# Side-chain changes in a minibinder against a phosphatidylglycerol/phosphatidylinositol transfer protein

The target was the phosphatidylglycerol/phosphatidylinositol transfer protein from Pleosporineae.

Target sequence: MQLTTLFVAALSAVSVSASPSWMGGDQVVVKEEYKVPGDNPLYFCGDPANDILTIEKVDLSPNPPQPGQTLSIKATGNFKQEVGEGFKMHLQVKYGIITLINQNADGCDTIKKGDLDCPLKKGEMSLTKDVDLPREIPPGQYTVLADVFTENEEKITCLTAKIAFHR

Starting binder sequence: SNTKKKAKYYAKVFARAFVPIFAAFFGDDYDPEEAKRKGEPNEFFEKMRKEFEKNFEKAYILIFGDD

Modelled complex:
């Protein structure tokens, strides 16, 4: 009995500390079948079949992103229906198990200053952006989640990525 | 020289690295170094950068500090 207890405790100490209790119920399970098409580190948060936005391809160059280099992002997708101005987003970023960002946002207020227009029209869309990365990025594991939904809580898309930077 | 000094430095550097990457996925050219030159920076990403910086400093100290 004691040997079994110690064995289970040792295994639990490694896996349980990364389990749901630390994620506050928002933990995302990464499955290879939910990989976003293209050259990227992105996964859908769950089955994307009924998502309003069909993501056709996302290409990052370089992949993974590299410190001190320009990151080029090219994405294409298709909106199955118009997305009205009331759509919302929940954005989360974690460093290890610590939450760095946990924000809800009005979607159109966020995108108005960029290349996307509201309302988001039904049909094909594309995005091309370049970002210059600084030479210094702190090492560690980062988890990003973006959950996007209509004001009626219909899923538009949900994306997650785990990105590690090493010394 | 200590964990708190490193935490402040890394929080600043990384917040200014991460948020532009994140903004690019929304089609935004957010750049914290050029925010004042543009006149009207995206307030959402500016708030995100400040929140990220604050919380990263705390997280770094929690993980690597000897409290």
């Amino acid at each position: 009995m004691q040997l079994t207890t110690l064995f289970v405790a040792a295994l639990s100490a490694v896996s349980v500390s990364a389990s749901p209790s630390w994620m506050g119920g928002d933990q995302v399970v990464v499955k290879e079948e939910y990989k976003v098409p293209g050259d990227n580190p992105l996964y859908f948060c769950g089955d994307p079949a009924n998502d309003i936005l069909t993501i056709e391809k996302v290409d990052l160059s370089p992949n993974p992103p590299q410190p001190g280099q320009t990151l080029s992002i090219k994405a294409t997708g298709n909106f199955k229906q118009e997305v009205g101005e009331g759509f919302k987003m929940h954005l989360q970023v974690k460093y290890g198990i610590i939450t760095l960002i946990n924000q809800n946002a009005d979607g159109c207020d966020t995108i108005k200053k960029g290349d996307l227009d509201c309302p988001l029209k039904k049909g094909e869309m594309s995005l091309t952006k370049d970002v210059d990365l600084p030479r210094e990025i702190p090492p560690g594991q980062y988890t990003v989640l973006a959950d996007v939904f209509t004001e009626n809580e219909e899923k538009i898309t949900c994306l997650t990525a785990k990105i590690a930077f090493h010394r | 020289s200590n964990t708190k000094k490193k935490a402040k430095y890394y929080a600043k550097v990384f917040a200014r690295a991460f948020v532009p990457i994140f903004a690019a996925f929304f089609g935004d050219d957010y750049d914290p170094e050029e925010a004042k030159r543009k006149g009207e920076p995206n307030e959402f990403f500016e708030k995100m950068r400040k929140e990220f910086e604050k919380n990263f400093e705390k997280a770094y100290i929690l993980i690597f500090g000897d409290d």

All structures and effects on binding were computed rather than measured, with each outcome judged from the predicted interface.

## 1. Y10→F and F52→H

Put simply, Y10→F with F52→H made the binder hold the target less tightly in the prediction. In the reference (the best design so far, here the starting one), Y10 of helix 1 lay against target P138, and F52 of helix 3 against target L100 and I101. The mutant could not be placed reliably on the target. A polar histidine may have suited those aliphatic neighbours poorly, but this pair did not separate the changes, and neither was kept.

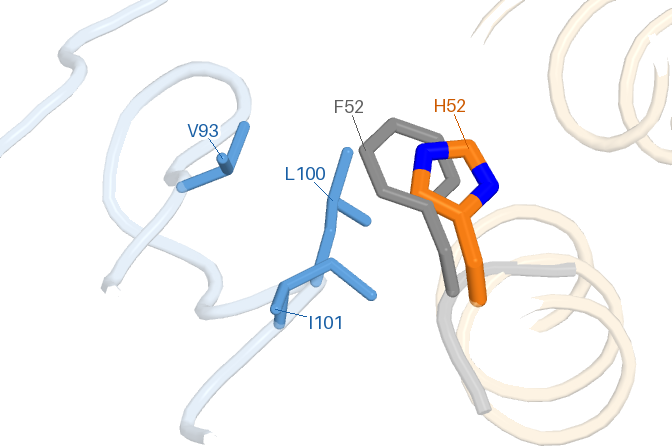
F52→H near target V93, L100 and I101, with the old side chain gray, the new one orange and target residues blue. Throughout, dashed lines are the polar contacts of just the one model drawn; the text goes by what most predictions agree on, which may be fewer bonds.

## 2. N42→D and E51→Q

Swapping in N42→D and E51→Q left an about equally good predicted binder. Loop residue 42 traded a hydrogen bond to the target T110 backbone for a salt bridge with target K113. In helix 3, residue 51 stayed against target I101 but moved its hydrogen bond from Q103 to the N102 backbone. Gains and losses apparently balanced, and the reference stood.

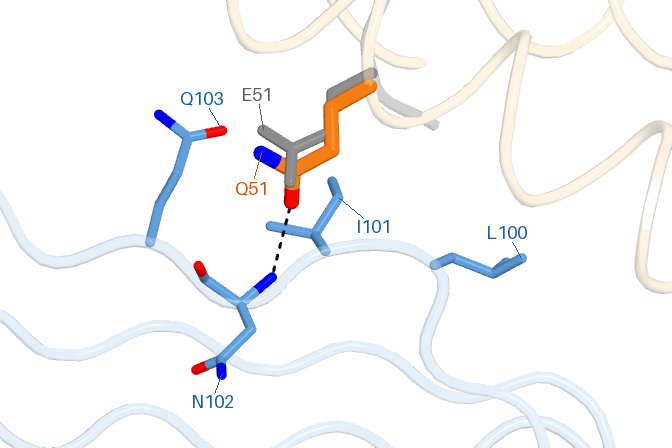
E51→Q beside target L100, I101, N102 and Q103.

## 3. P20→K

Compared with the reference, P20→K produced tighter predicted binding. The helix 1 proline had only grazed target V131, and the lysine made no lasting contact. Elsewhere, binder K47 engaged target Q103, and binder E51 gained a hydrogen bond to the target N102 backbone. Proline lacks the amide hydrogen that helical bonding needs, so the benefit probably came from a more regular helix. This mutant became the reference.

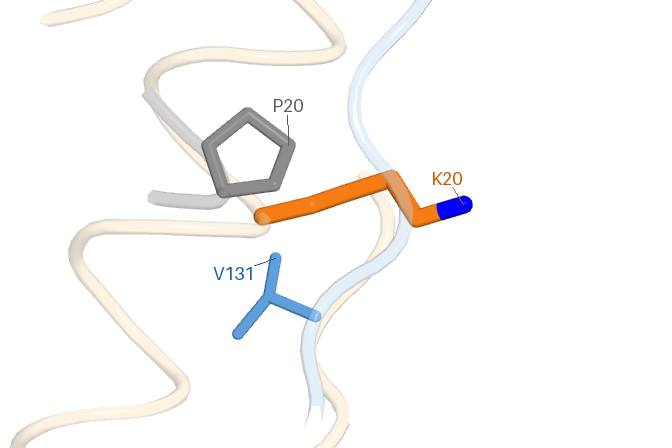
P20→K shown with target V131.

## 4. F18→Y and F22→L

With F18→Y and F22→L, the binder was predicted to stick much as before. In helix 1, residue 18 shifted from target V93 to S15 and I101, while the shorter residue 22 nearly lost touch with target L91. Both side chains remained fairly large and mostly nonpolar, which may explain the tolerance. Neither change was carried forward.

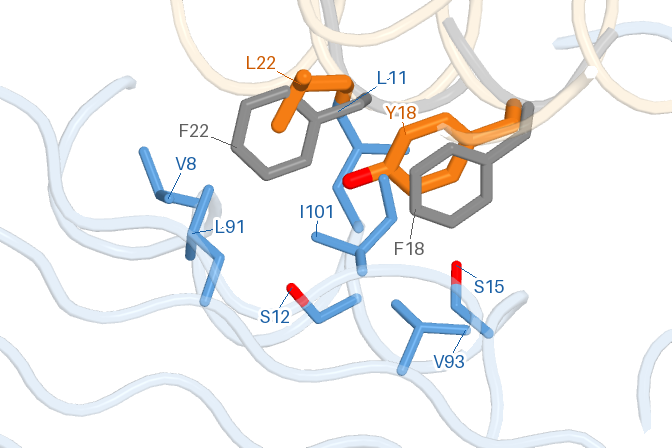
F18→Y and F22→L among target residues including S15, L91, V93 and I101.

## 5. F25→R

Introducing F25→R left a far weaker predicted binder. F25, in helix 1, had rested against target I73 on a strand, whereas the mutant had no dependable binding arrangement. Burying a charge in hydrophobic surroundings is costly and was a likely cause. The change was dropped.

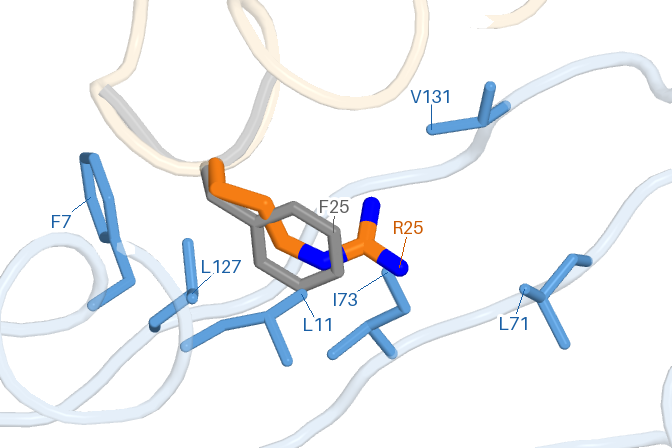
F25→R overlaid on the reference pose, with target F7, L11, L71, I73, L127 and V131.

## 6. F26→L and F44→S

Relative to the reference, F26→L with F44→S produced much tighter computed binding. At the end of helix 1, L26 retained contact with target M89 and I111 but left T110. In helix 3, S44 gave up target A105 and formed a hydrogen bond to T110. Binder F25 now also reached target L60, and binder K20 met target V131.

Serine is a natural partner for a threonine hydroxyl, and the reduced bulk may have let the binder settle more closely. Neither change could be credited alone, and both entered the reference.

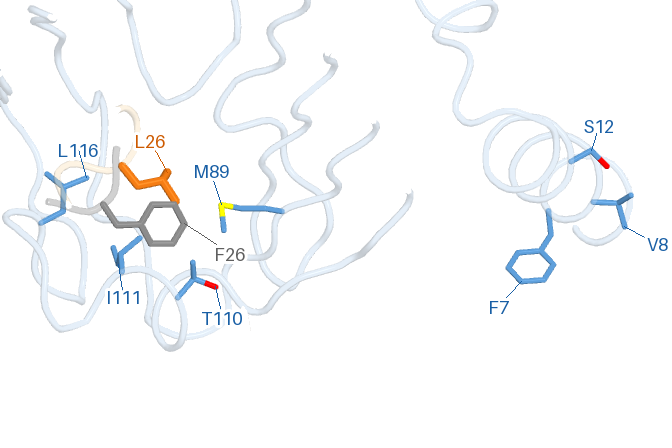
F26→L among target residues including M89, T110, I111 and L116.

## 7. Y10→F

In short, Y10→F alone left the binder's predicted grip about as it was. Either ring lay against target E136 and P138, so the hydroxyl seemed dispensable. This suggested that F52→H had caused the loss in mutant 1, although the background had since changed. The reference kept Y10.

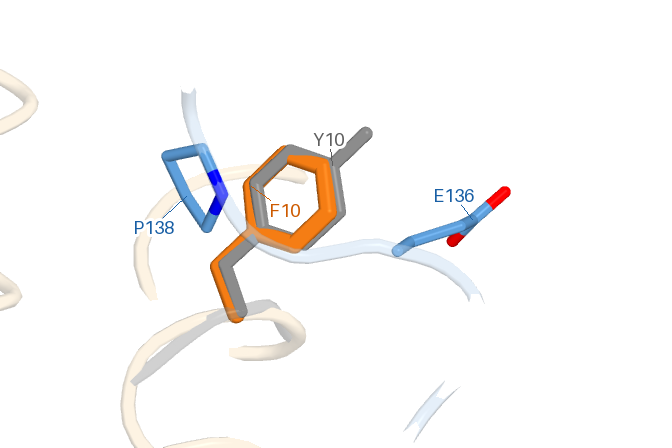
Y10→F beside target E136 and P138.

## 8. F18→V

Swapping in F18→V gave a weaker predicted binder. F18 had spanned target strand residues L91, V93 and I101, but valine only brushed I101, and binder F25 lost target L60. As tyrosine had been tolerated in mutant 4, the position appeared to need the reach of a large side chain. F18 was retained.

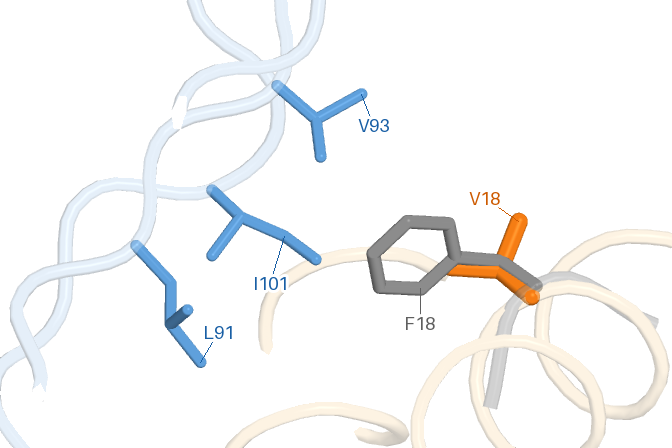
F18→V with target L91, V93 and I101.

## 9. A15→G

Set against the reference, A15→G produced looser modelled binding. Neither residue made a persistent contact with the target, so the contacts did not explain the result. Glycine's flexibility may have destabilized helix 1, and the alanine stayed.

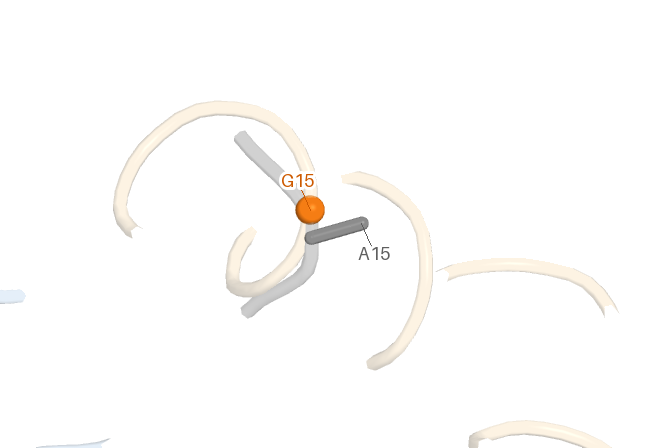
A15→G in the binder, with no target residue near enough to draw.

## 10. F14→M

Put simply, F14→M made the binder stick more tightly in the prediction. F14, in helix 1, had contacted target I137 and Y142. Methionine preserved these and added P138, while binder F64 gained target P139. A flexible nonpolar chain may have followed this target loop better than a rigid ring. The mutant became the reference.

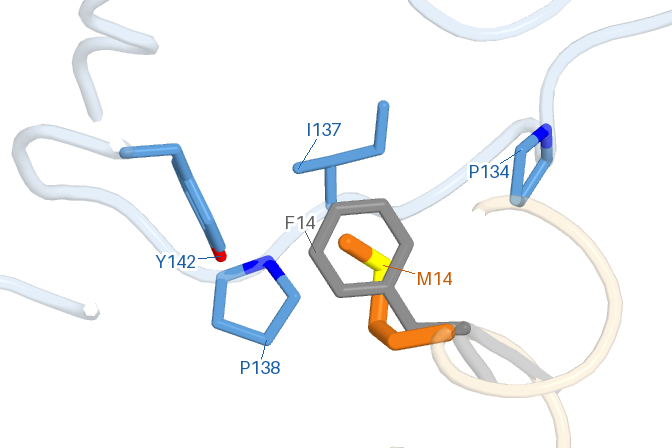
F14→M near target P134, I137, P138 and Y142.

## 11. F45→L

Substituting F45→L left a binder of similar predicted strength. Leucine lay against target T110 as the helix 3 phenylalanine had, suggesting that this contact did not require a ring. The reference was unchanged.

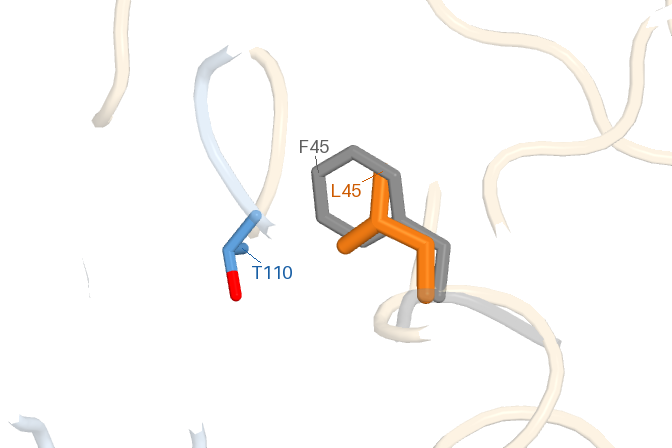
F45→L beside target T110.

## 12. F25→L and F64→L

Compared with the reference, F25→L with F64→L produced far looser predicted binding. Residue 25 still touched target I73 but no longer L60, and residue 64 in helix 3 moved from target P139 to P138. Incomplete filling of the space around F25 was a plausible cause, though a contribution from F64→L could not be excluded. Both were discarded.

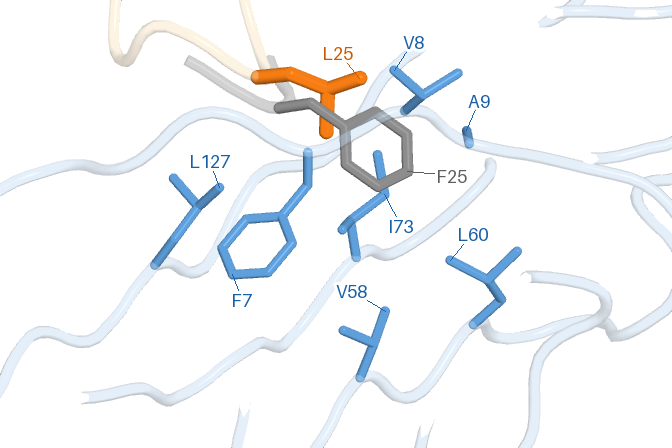
F25→L among target residues including V58, L60, I73 and L127.

## 13. Y10→F and K47→L

Carrying Y10→F and K47→L, the binder was expected to hold on about as tightly as before. F10 again preserved the contacts with target E136 and P138. In helix 3, L47 lost the lysine's packing against target Q103 but kept the backbone hydrogen bond to it, which needs no particular side chain. Neither change was adopted.

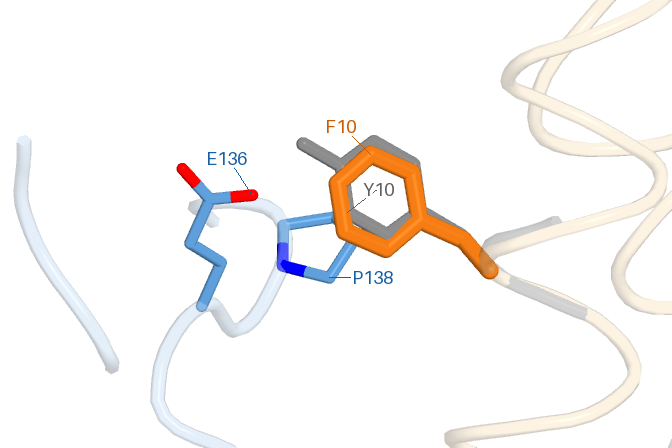
Y10→F shown with target E136 and P138.

## 14. D28→S

Swapping in D28→S left a comparable predicted binder. The loop aspartate had rested on target G114, whereas serine only skimmed G114 and K129. Binder S44 switched its hydrogen bonding from target T110 to D109, suggesting that this polar region allowed alternative arrangements. D28 remained in the reference.

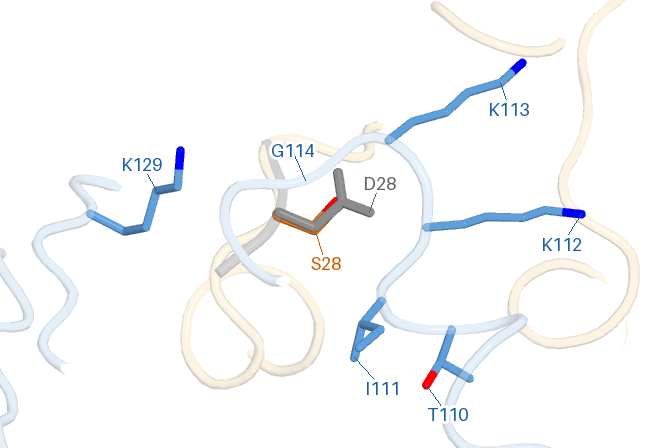
D28→S near target T110 to G114 and K129.

## 15. F45→H

Relative to the reference, F45→H produced roughly equivalent computed binding. Histidine kept only a faint version of the phenylalanine's contact with target T110. Together with mutant 11, this implied that position 45 contributed little. The change was not kept.

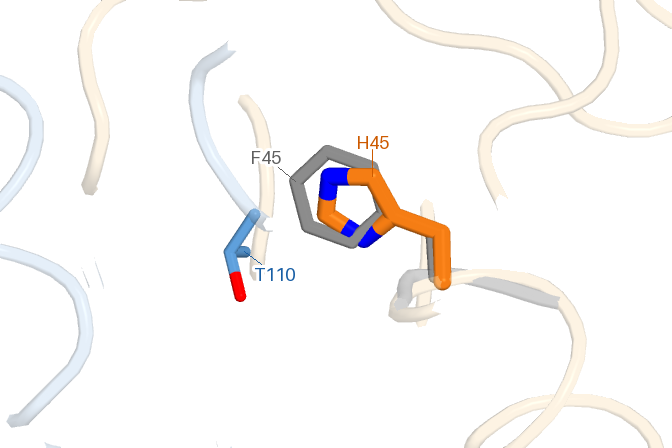
F45→H shown with target T110.

## 16. F25→V

In brief, F25→V made the binder stick far less tightly in the prediction. Valine contacted target V8 and S12 instead of L60 and I73, and binder K20 and D29 lost their packing against target V131 and K129, respectively. Hydrophobicity alone therefore seemed insufficient: the arginine, leucine and valine mutants all fitted a need for a large nonpolar ring. F25 was retained.

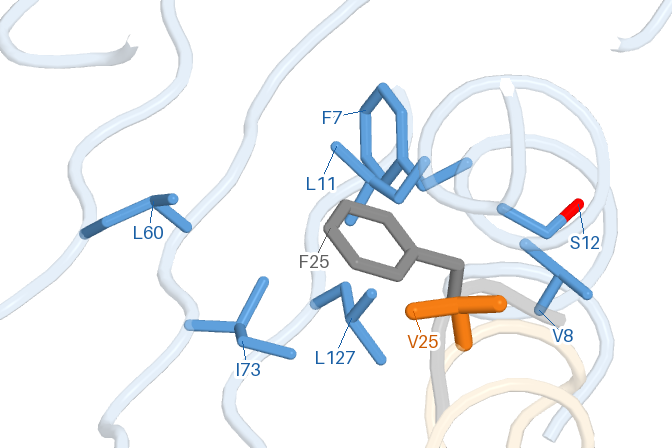
F25→V among target residues including V8, S12, L60 and I73.

## 17. K47→E and E51→Y

Introducing K47→E and E51→Y left a much weaker predicted binder. E47 lost the backbone hydrogen bond to target Q103 and scarcely reached that residue. Y51 still lay against target I101 and Q103, but lacked the glutamate's hydrogen bonds to Q103 and the N102 backbone. Losing this polar attachment was a likely cause, since the tolerated Q51 and L47 had each maintained hydrogen bonding to this strand. The individual effects were unresolved, and neither change was kept.

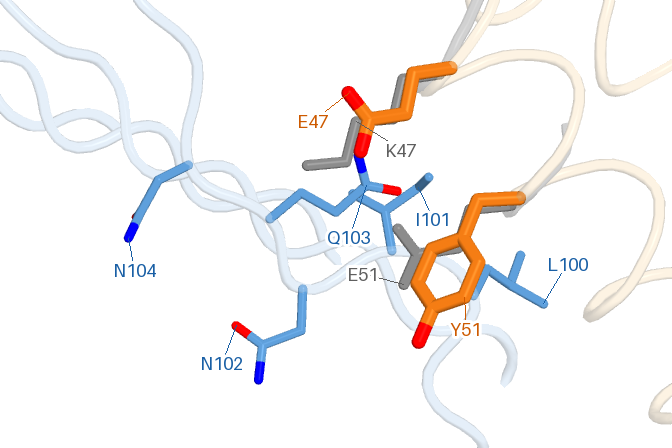
K47→E and E51→Y alongside target L100 to N104.

## 18. F56→W

Compared with the reference, F56→W produced looser predicted binding. In helix 3, tryptophan touched the same target residues as phenylalanine: Y95, L100, P138 and Y142. Although binder Y9 gained target E136, binder Y10 and Y60 lost target P138, and binder F64 lost target P139. The larger ring may have pushed its neighbours away from this loop, and the change was dropped.

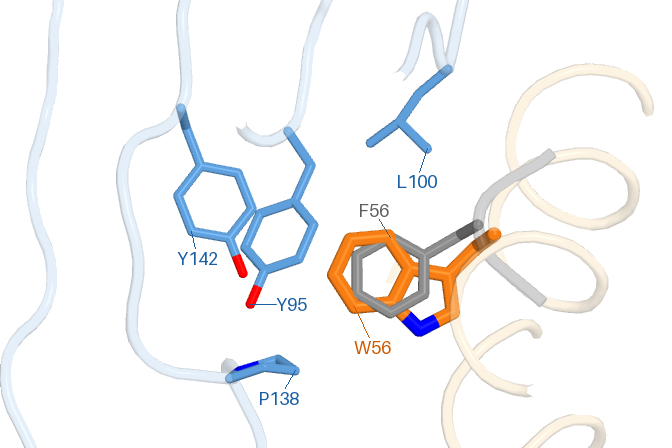
F56→W with target Y95, L100, P138 and Y142.

## The final design and the target's preferences

The best design overall was mutant 10, which carried F14→M, P20→K, F26→L and F44→S. It was predicted to bind far better than the starting design, and its interface was modelled with confidence.

Final binder sequence: SNTKKKAKYYAKVMARAFVKIFAAFLGDDYDPEEAKRKGEPNESFEKMRKEFEKNFEKAYILIFGDD

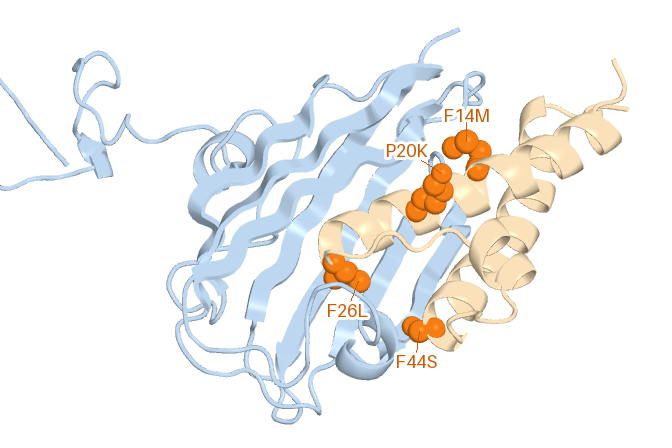
The whole final complex, with the target pale blue, the binder pale orange and side chains that differ from the start as orange spheres.

The predictions favored a broad hydrophobic face on helices 1 and 3, with each side chain sized to its site. The clearest preference was for phenylalanine at binder position 25, against target L60 and I73. A large ring was also favored at position 18, over target L91, V93 and I101, and probably at position 52, beside target L100 and I101. Near target P138 and Y142, more bulk did not help: methionine outranked phenylalanine at binder position 14, and phenylalanine outranked tryptophan at 56. Around target T110 and I111, the smaller binder residues L26 and S44 were favored as a pair.

Beside this face, the predictions favored keeping hydrogen bonds from binder positions 47 and 51 to the target strand at N102 and Q103. Binder positions 10, 28 and 45 accepted the replacements tried. The features to avoid, by these predictions, were a charged or smaller residue at 25, a short one at 18, an oversized ring at 56, K47→E combined with E51→Y, and helix-weakening residues within helix 1, such as glycine at 15 or proline at 20.